Designing a minibinder against a Sphingobium GFA family protein

A methionine on one strand of the target offered a flexible, greasy side chain, and the starting binder laid two phenylalanines against it. The target was a GFA family protein from Sphingobium, and the binder a helical minibinder of 89 residues. All structures and outcomes here were computed, and none was confirmed by experiment.

Target sequence: MAHGAGCLCGQVRISIDAEPMAARMCWCRLCQYLGGGSGTVNVCFPSDKVTTTGEVHWHASVADSGNAMRRGFCPECGTPLFSLAESRPHLTFIRAGALDDPDLLGPQAVIWTDAAPGWAHLDPELPHYPAQIPPVA

Starting binder: GEYTREELLQNIKEVTAIAEALEGMSEEELIAFGYENELYLVEKFKKVVAVRKGDTPEYKELYEENKEAVEENMKMLKRLFALTAFPDQ

Predicted complex (target, then binder):
């Protein structure tokens, strides 16, 4: 069963031939720049099950942890689509708002809660982490 | 399918054994395990998903014969990935 995703204008389409592995909400400042008054919810899939058509533009940056990141978006309409860590190319993250079914998998945790503004609603039913859940290596 | 019935059945048993071995581990221990074994666990996950999808009569039969184990395997793997799979931001 394939899942679909894409941008607002439709020129980027994404097909995912896998179940989602996990989903988290992130309130780091970088995610806030993308969220327009929110953090982002990011849904993880195995990269080899994700197929994309259309033109995706990639912004390269370094995360607060020092890890090299790429963030993909539609250059025509600006829709945020992807996040990737260069050290883990086998994982692809799709912004939940780009999914054809936004209820596919809701967040299982909220991270970077220390960076959230005071007016943010942080779901009290989910585990909260003040910063990144540390990778062990 | 991409996988033989034997491969999928063995995978169900292996993931179940992993889930049993992880019972009682602290969050810190689970994070370490998930990180050390990430590529391996992703491959295991794809096989559990293949059984659960049931795209062939053989996969569907295997799912029905092992339904409880497959669903528990999915829950364990998704919980582990929620701790370990994400980029730093």
């Amino acid at each position: 069963m394939a899942h679909g995703a894409g941008c607002l204008c439709g020129q980027v389409r994404i097909s995912i031939d896998a179940e989602p592995m996990a989903a988290r909400m992130c309130w780091c400042r970088l995610c806030q720049y993308l969220g327009g008054g929110s953090g982002t919810v990011n849904v993880c899939f195995p990269s080899d099950k994700v197929t994309t058509t259309g033109e995706v533009h990639w912004h390269a940056s370094v995360a607060d942890s020092g890890n090299a990141m790429r963030r993909g978006f539609c250059p025509e309409c600006g829709t945020p689509l992807f996040s990737l860590a260069e050290s883990r190319p086998h994982l692809t993250f799709i912004r939940a708002g780009a999914l054809d079914d936004p209820d596919l998998l809701g967040p299982q945790a909220v991270i970077w809660t220390d960076a959230a503004p005071g007016w943010a609603h942080l779901d009290p039913e989910l585990p909260h982490y003040p910063a990144q859940i540390p990778p062990v290596a | 399918g991409e996988y033989t019935r034997e491969e999928l059945l063995q995978n169900i048993k292996e993931v179940t054994a992993i889930a049993e071995a992880l019972e009682g581990m602290s969050e810190e221990e689970l994070i370490a395990f998930g990180y050390e074994n990430e590529l391996y666990l992703v491959e295991k996950f794809k096989k559990v998903v293949a059984v659960r999808k049931g795209d062939t009569p053989e996969y569907k039969e295997l799912y029905e014969e092992n339904k409880e184990a497959v669903e528990e395997n999915m829950k364990m793997l998704k919980r582990l990935f929620a701790l370990t799979a994400f980029p730093d931001q």

That methionine was the target's M21. The binder met the target mainly through its second and third helices and its C-terminal tail. Each trial made several replacements in the reference, the best design so far, and was compared with it. Replacements always refer to binder residues.

Trial 1 made I31Y, V49R and R52N in the second helix. I31 had rested on the target's I133, while V49 lay against its E19 and R52 grazed that same glutamate. Computed binding went down sharply. No reliable complex emerged, so any explanation was tentative, but both small nonpolar contacts may have lacked room for longer side chains.

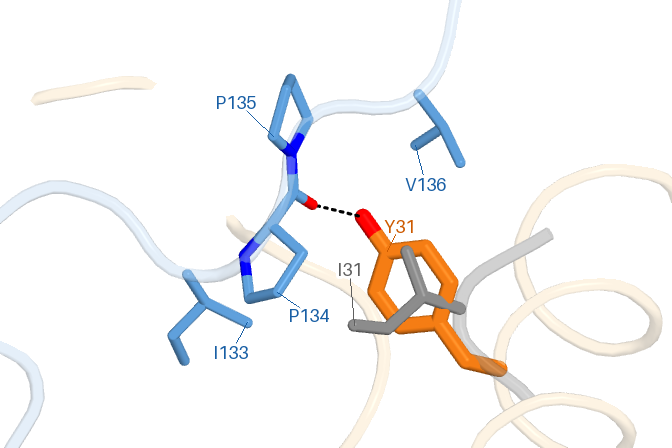
I31Y beside target I133, P134, P135 and V136, with the old side chain gray, the new one orange and target residues blue. Only one of the repeated predictions is pictured each time, with dashes for its possible hydrogen bonds; a bond that most other predictions lack is treated as absent in the text.

Trial 2 combined E27A, F45Q and D88A. E27 had hydrogen-bonded to target Y129, F45 had covered target E19 and M21, and D88 had hydrogen-bonded to target S65. The set was predicted to be very harmful, and the binder's placement became uncertain. Losing an aromatic ring and two hydrogen-bonding groups at once offered several possible causes.

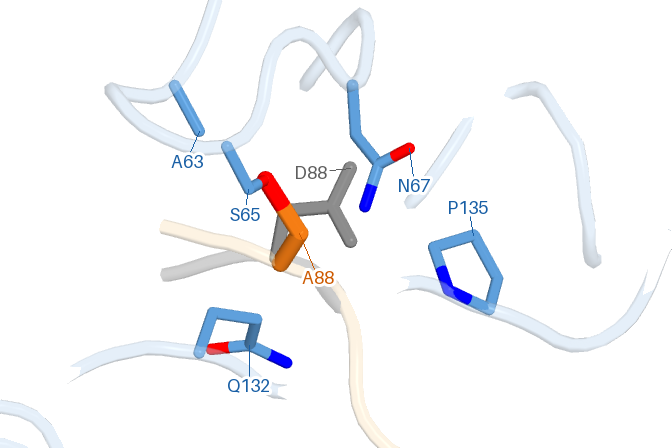
D88A with target A63, S65, N67 and Q132.

In trial 3 the replacements were E2D, K78L and Q89F. E2 had formed a salt bridge with target K49, K78 had skimmed the target around M21, and the terminal Q89 had touched target C28. This was a far poorer predicted binder, with no trustworthy pose. Aspartate may have been too short for the bridge, or the two hydrophobic newcomers may have occupied places suited to polar groups.

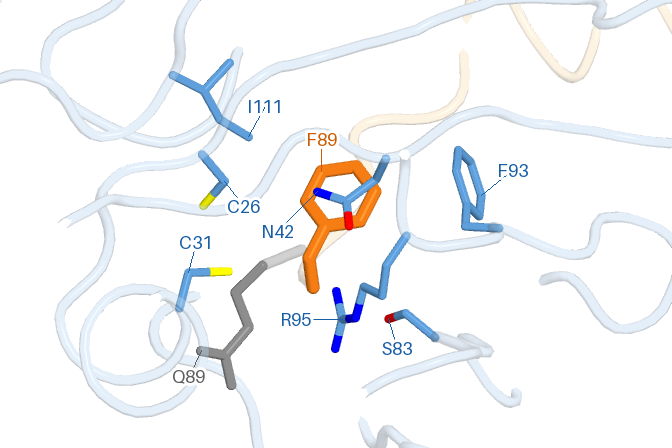
Q89F among target C26, N42, S83, F93 and R95.

Trial 4 introduced A82W, A85I and P87I. A82 had touched target Q108 and made a backbone hydrogen bond to R24. A85 had only just reached target C44, R88, L91 and F93, while P87 sat on target M69 and F93 with its backbone bonded to Q132. The combination was predicted to be harmless but no improvement, so the reference stayed. W82 lay on target Q108 and A109, I85 nestled against target M21, C44, L91 and F93, and I87 met target P135. Binder E27 and I31 lost their contacts, which perhaps cancelled the added packing.

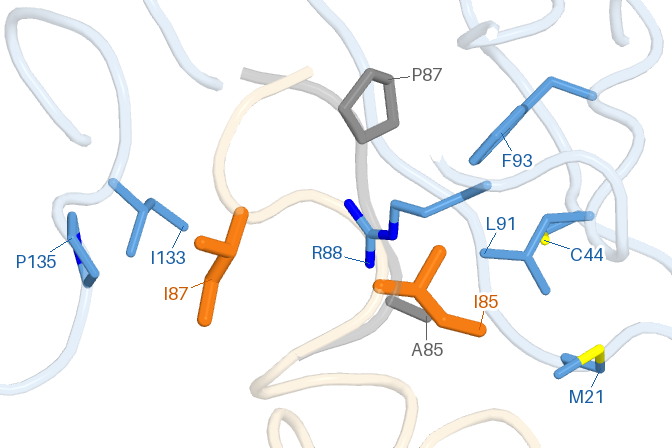
P87I and A85I near target M21, C44, L91, F93 and P135, with the old binder laid onto the new pose.

Trial 5 brought together A32F, V42I and F86E. A32 had touched target V136, V42 had brushed target M21 and P46, and F86 had spread over target A22, A23, R24, N42 and F93. Computed binding fell steeply, leaving no dependable structure. Putting a charge where a broad ring had packed was a plausible cause, although the two enlargements could also have contributed.

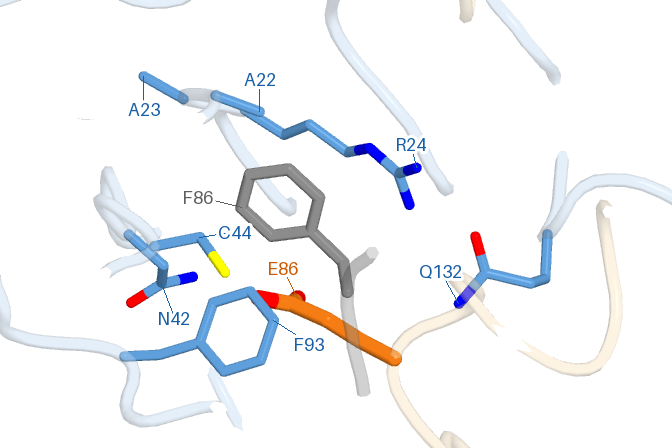
F86E with target A22, A23, R24, N42 and F93.

Trial 6 tested L39Y, V49A and A82P. L39 had leaned on target H90, V49 on target E19, and A82 had its backbone bond to target R24. The result was a much poorer predicted binder. Y39 still met H90, but A49 made no lasting contact, and P82 touched target A22 and Q108 without the bond to R24. Proline lacks an amide hydrogen and can distort a helix, which might explain why the tail also slipped from target M69 and S65.

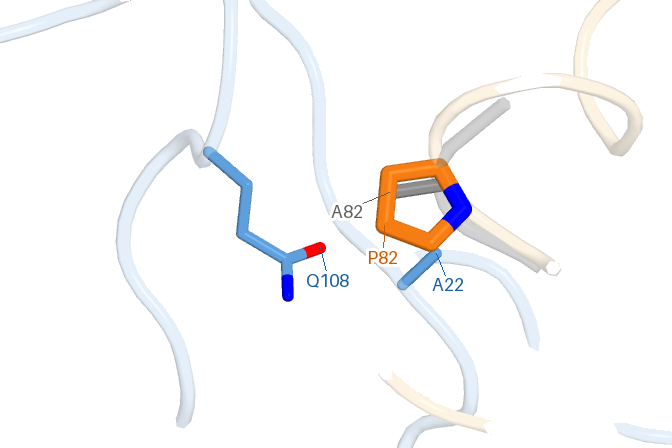
A82P beside target A22 and Q108.

Trial 7 comprised I31D, Y35F and K46R. I31 had lain on target I133, and Y35 along target P135, V136 and A137. K46 had rested against target P46 and K49 while forming a salt bridge with D48. These replacements were predicted to be strongly harmful, and no convincing complex formed. Aspartate would suit an isoleucine neighbor poorly, and arginine's wider tip may not have fitted where lysine did.

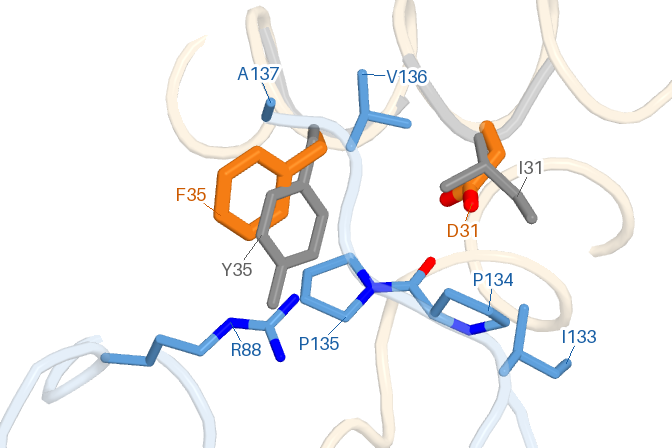
Y35F and I31D with target I133, P135, V136 and A137.

Trial 8 joined K53F, K78R, A85I and P87Q. K53 had paired with target D17, K78 and A85 had made only glancing contacts, and P87 had sat on target M69 and F93. Computed binding went up, and this design became the reference. F53 lay on target M1 and E19, R78 hydrogen-bonded to the backbone of target P20, and I85 packed against target M21, C44, L91 and F93. Q87 leaned on target R88 and kept the backbone bond to Q132. Fuller coverage around M21 probably helped, but A85I had also appeared in trial 4 without a net gain, so it could not take the credit alone.

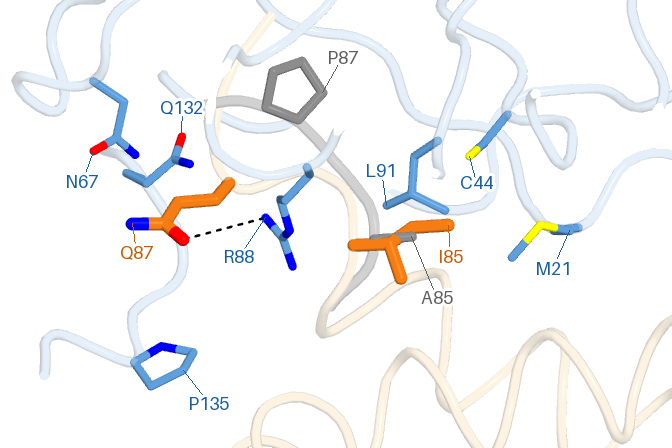
P87Q and A85I with target M21, C44, R88, L91 and Q132.

Trial 9 made Y35K, L39P and M74Y. In the new reference Y35 touched target P135, L39 touched target H90, and M74 had no persistent partner. The variant was a better predicted binder, and all three replacements were carried forward. K35 left the interface, P39 stayed on H90, and Y74 just reached target E19. Binder K46 gained packing on target D48 and K49, although some hydrogen bonds elsewhere disappeared. Proline may have adjusted how the second helix sat, but the contacts did not clearly explain the gain.

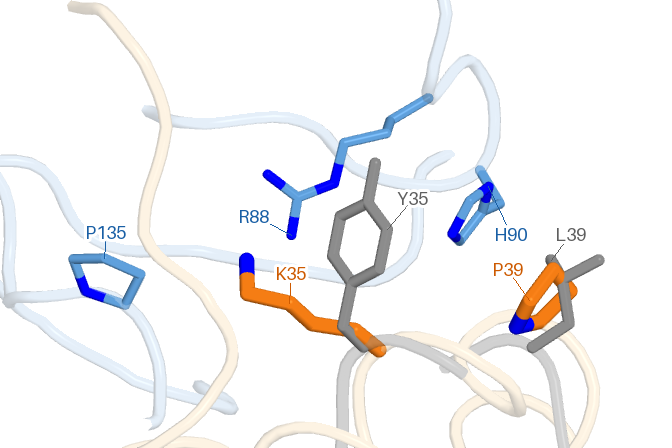
Y35K and L39P near target R88, H90 and P135.

Trial 10 applied E38K, V49W, F53L and Q89N. E38 had made a salt bridge with target R88 and a hydrogen bond to H90, and V49 and F53 had shared target M1 and E19. Q89 by then hydrogen-bonded to target N42 and, through backbone bonds, to R71, S83 and R95. Computed binding dropped a long way, and the pose could not be trusted. Reversing the charge opposite an arginine was an obvious suspect, though the shorter asparagine might also have strained the tail's bonds.

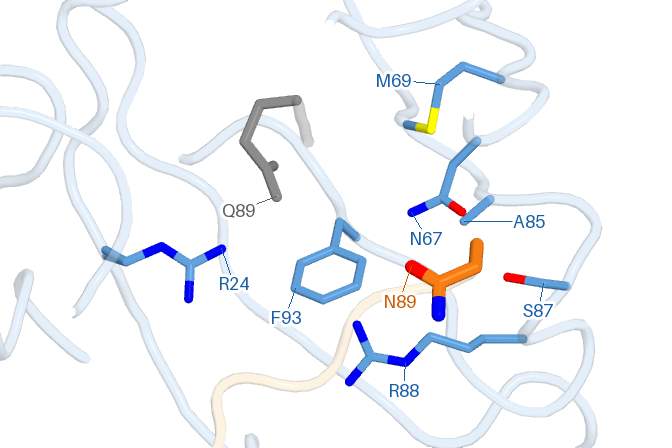
Q89N with target R24, N67, M69 and F93, the variant laid onto the earlier design's pose.

Trial 11 consisted of K46R, F53Y, F86L and D88S. K46 had bridged to target D48, F53 had covered target M1 and E19, and F86 had rested on target R24 and I133. D88 had hydrogen-bonded to target S65 and Q132. The changes were predicted to be severely harmful, with no settled placement. Each was chemically modest, which suggested that at least one of these sites needed a close match in shape or charge.

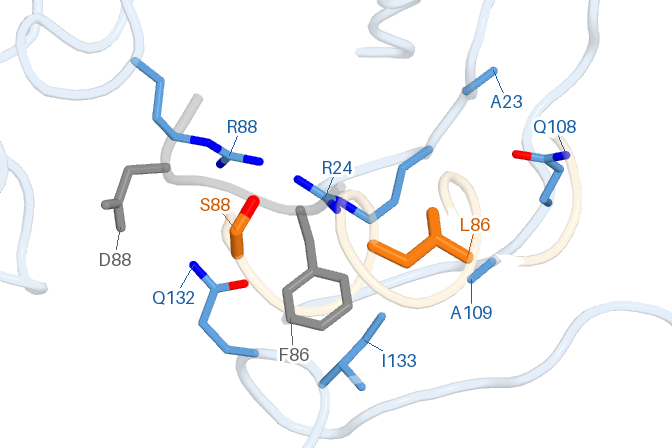
D88S and F86L near target R24, A109, Q132 and I133, the variant laid onto the earlier design's pose.

Trial 12 used A21K, V70T and L83K, at binder positions with no regular target contact. Computed binding was essentially unchanged, and the reference was kept. K83 came just within reach of target R24, while the other two stayed clear, which probably explained the tolerance.

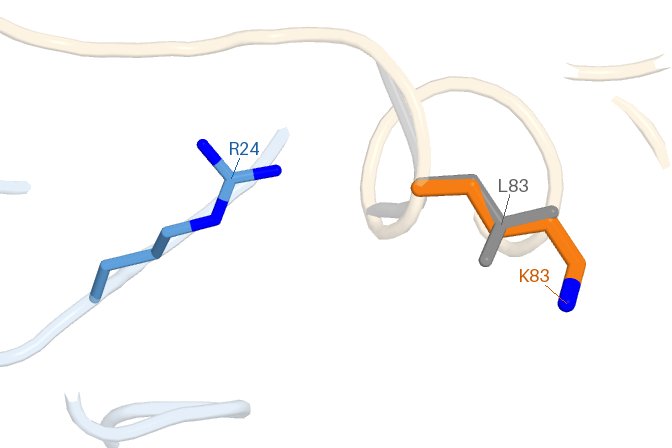
L83K beside target R24.

Trial 13 grouped K46Y, R78A and F81P. K46 had held its bridge to target D48, R78 had lain across target M21 and L105, and F81 had pressed on M21. A far poorer predicted binder resulted, without a credible pose. The set removed a charge pair, stripped cover from the methionine and put proline in a helix, any of which could have been costly.

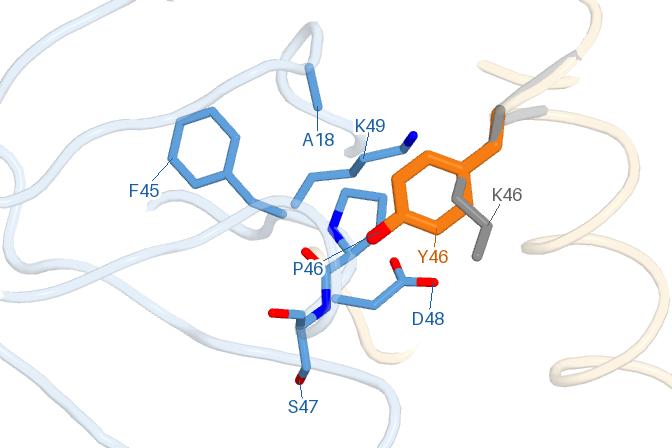
K46Y with target P46, S47, D48 and K49, the variant laid onto the earlier design's pose.

Trial 14 involved E2I, G54S and Q87K. E2 had paired with target K49, G54 had no stable contact, and Q87 rested on target F93. Computed binding went down, though less drastically than in trial 13. Neither I2 nor S54 engaged the target, and K87 made a backbone bond to target R88. Binder D88 lost its bond to target Q132, and Q89 traded some of its contacts. The missing salt bridge and the unsettled tail were both reasonable explanations.

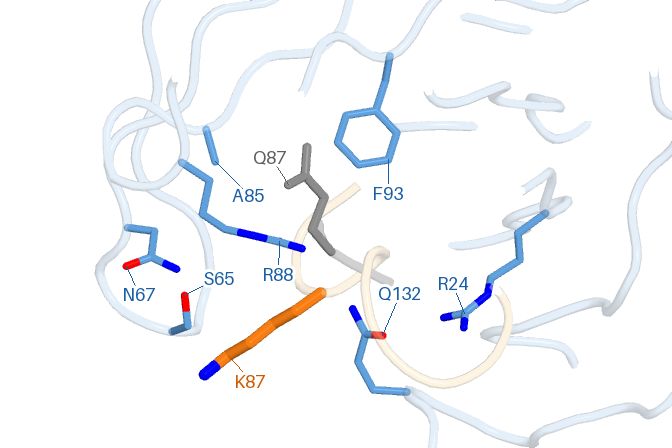
Q87K among target R24, A85, R88, F93 and Q132.

Trial 15 made A21K, E68K and R79D, where none of the old residues had a lasting target partner. The set was predicted to be helpful and became the reference. The new side chains also stayed off the target, but binder F81 gained a backbone bond to target R24, and F86 gained packing on target A109 and Y129. The effect seemed indirect, perhaps through altered charges on the third helix. A21K had been part of the neutral trial 12, which pointed tentatively to the other two.

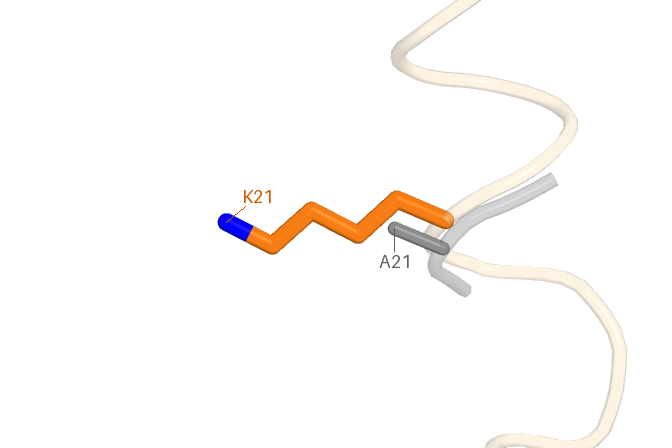
A21K, with no target residue close enough to be drawn.

Trial 16 combined E38S, V42W and D88T. E38 had engaged target R88 and H90, V42 had fitted against target M21 and P46, and D88 had hydrogen-bonded to target S65 and W112. Computed binding went down heavily, and no reliable arrangement remained. Two well-paired carboxylates were gone, and tryptophan may have been too large for the valine's place.

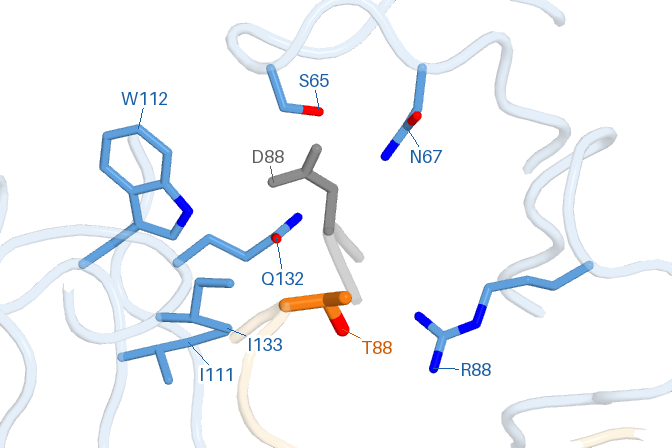
D88T with target S65, N67, W112 and Q132, the variant laid onto the earlier design's pose.

The best design overall came from trial 15. It carried K53F, K78R, A85I, P87Q, Y35K, L39P, M74Y, A21K, E68K and R79D, and it was a far better predicted binder than the start, with a confidently modelled interface.

Final binder: GEYTREELLQNIKEVTAIAEKLEGMSEEELIAFGKENEPYLVEKFKKVVAVRFGDTPEYKELYEENKKAVEENYKMLRDLFALTIFQDQ

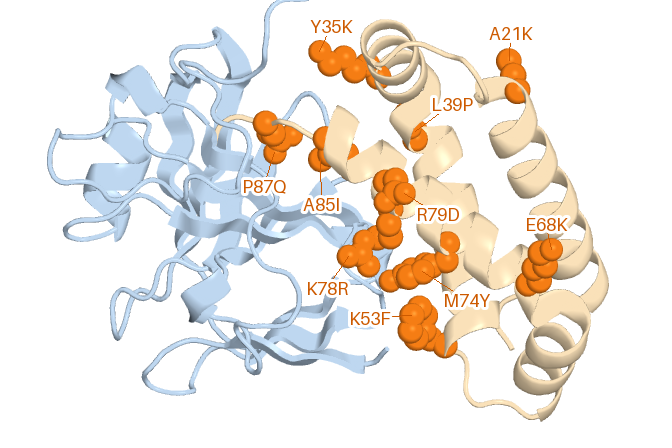
The whole final complex, with the target pale blue, the binder pale orange and side chains that differ from the start as orange spheres.

Because replacements always came in groups, the lessons for single positions remained inferences. The predictions favored surrounding target M21 with binder V42, F45, F81, I85 and the long side chain of R78, and covering target M1 and E19 with V49 and F53. Around this largely nonpolar center they favored matched charges: binder E38 for target R88 and H90, K46 for target D48, and E2 for target K49. In the tail they favored an aromatic F86 against target R24, A109, I111, Y129 and I133, a neutral Q87 on target F93, a carboxylate at 88 for target S65 and W112, and Q89 beside target C26, N42 and F93.

The predictions argued against disturbing those charge pairs or shrinking the aromatic side chains. Every set that altered binder position 38, 46, 49, 86, 88 or 89 did much worse, even with similar side chains. Proline was acceptable at 39, but was best avoided at 81 and 82, where the binder's backbone met target R24.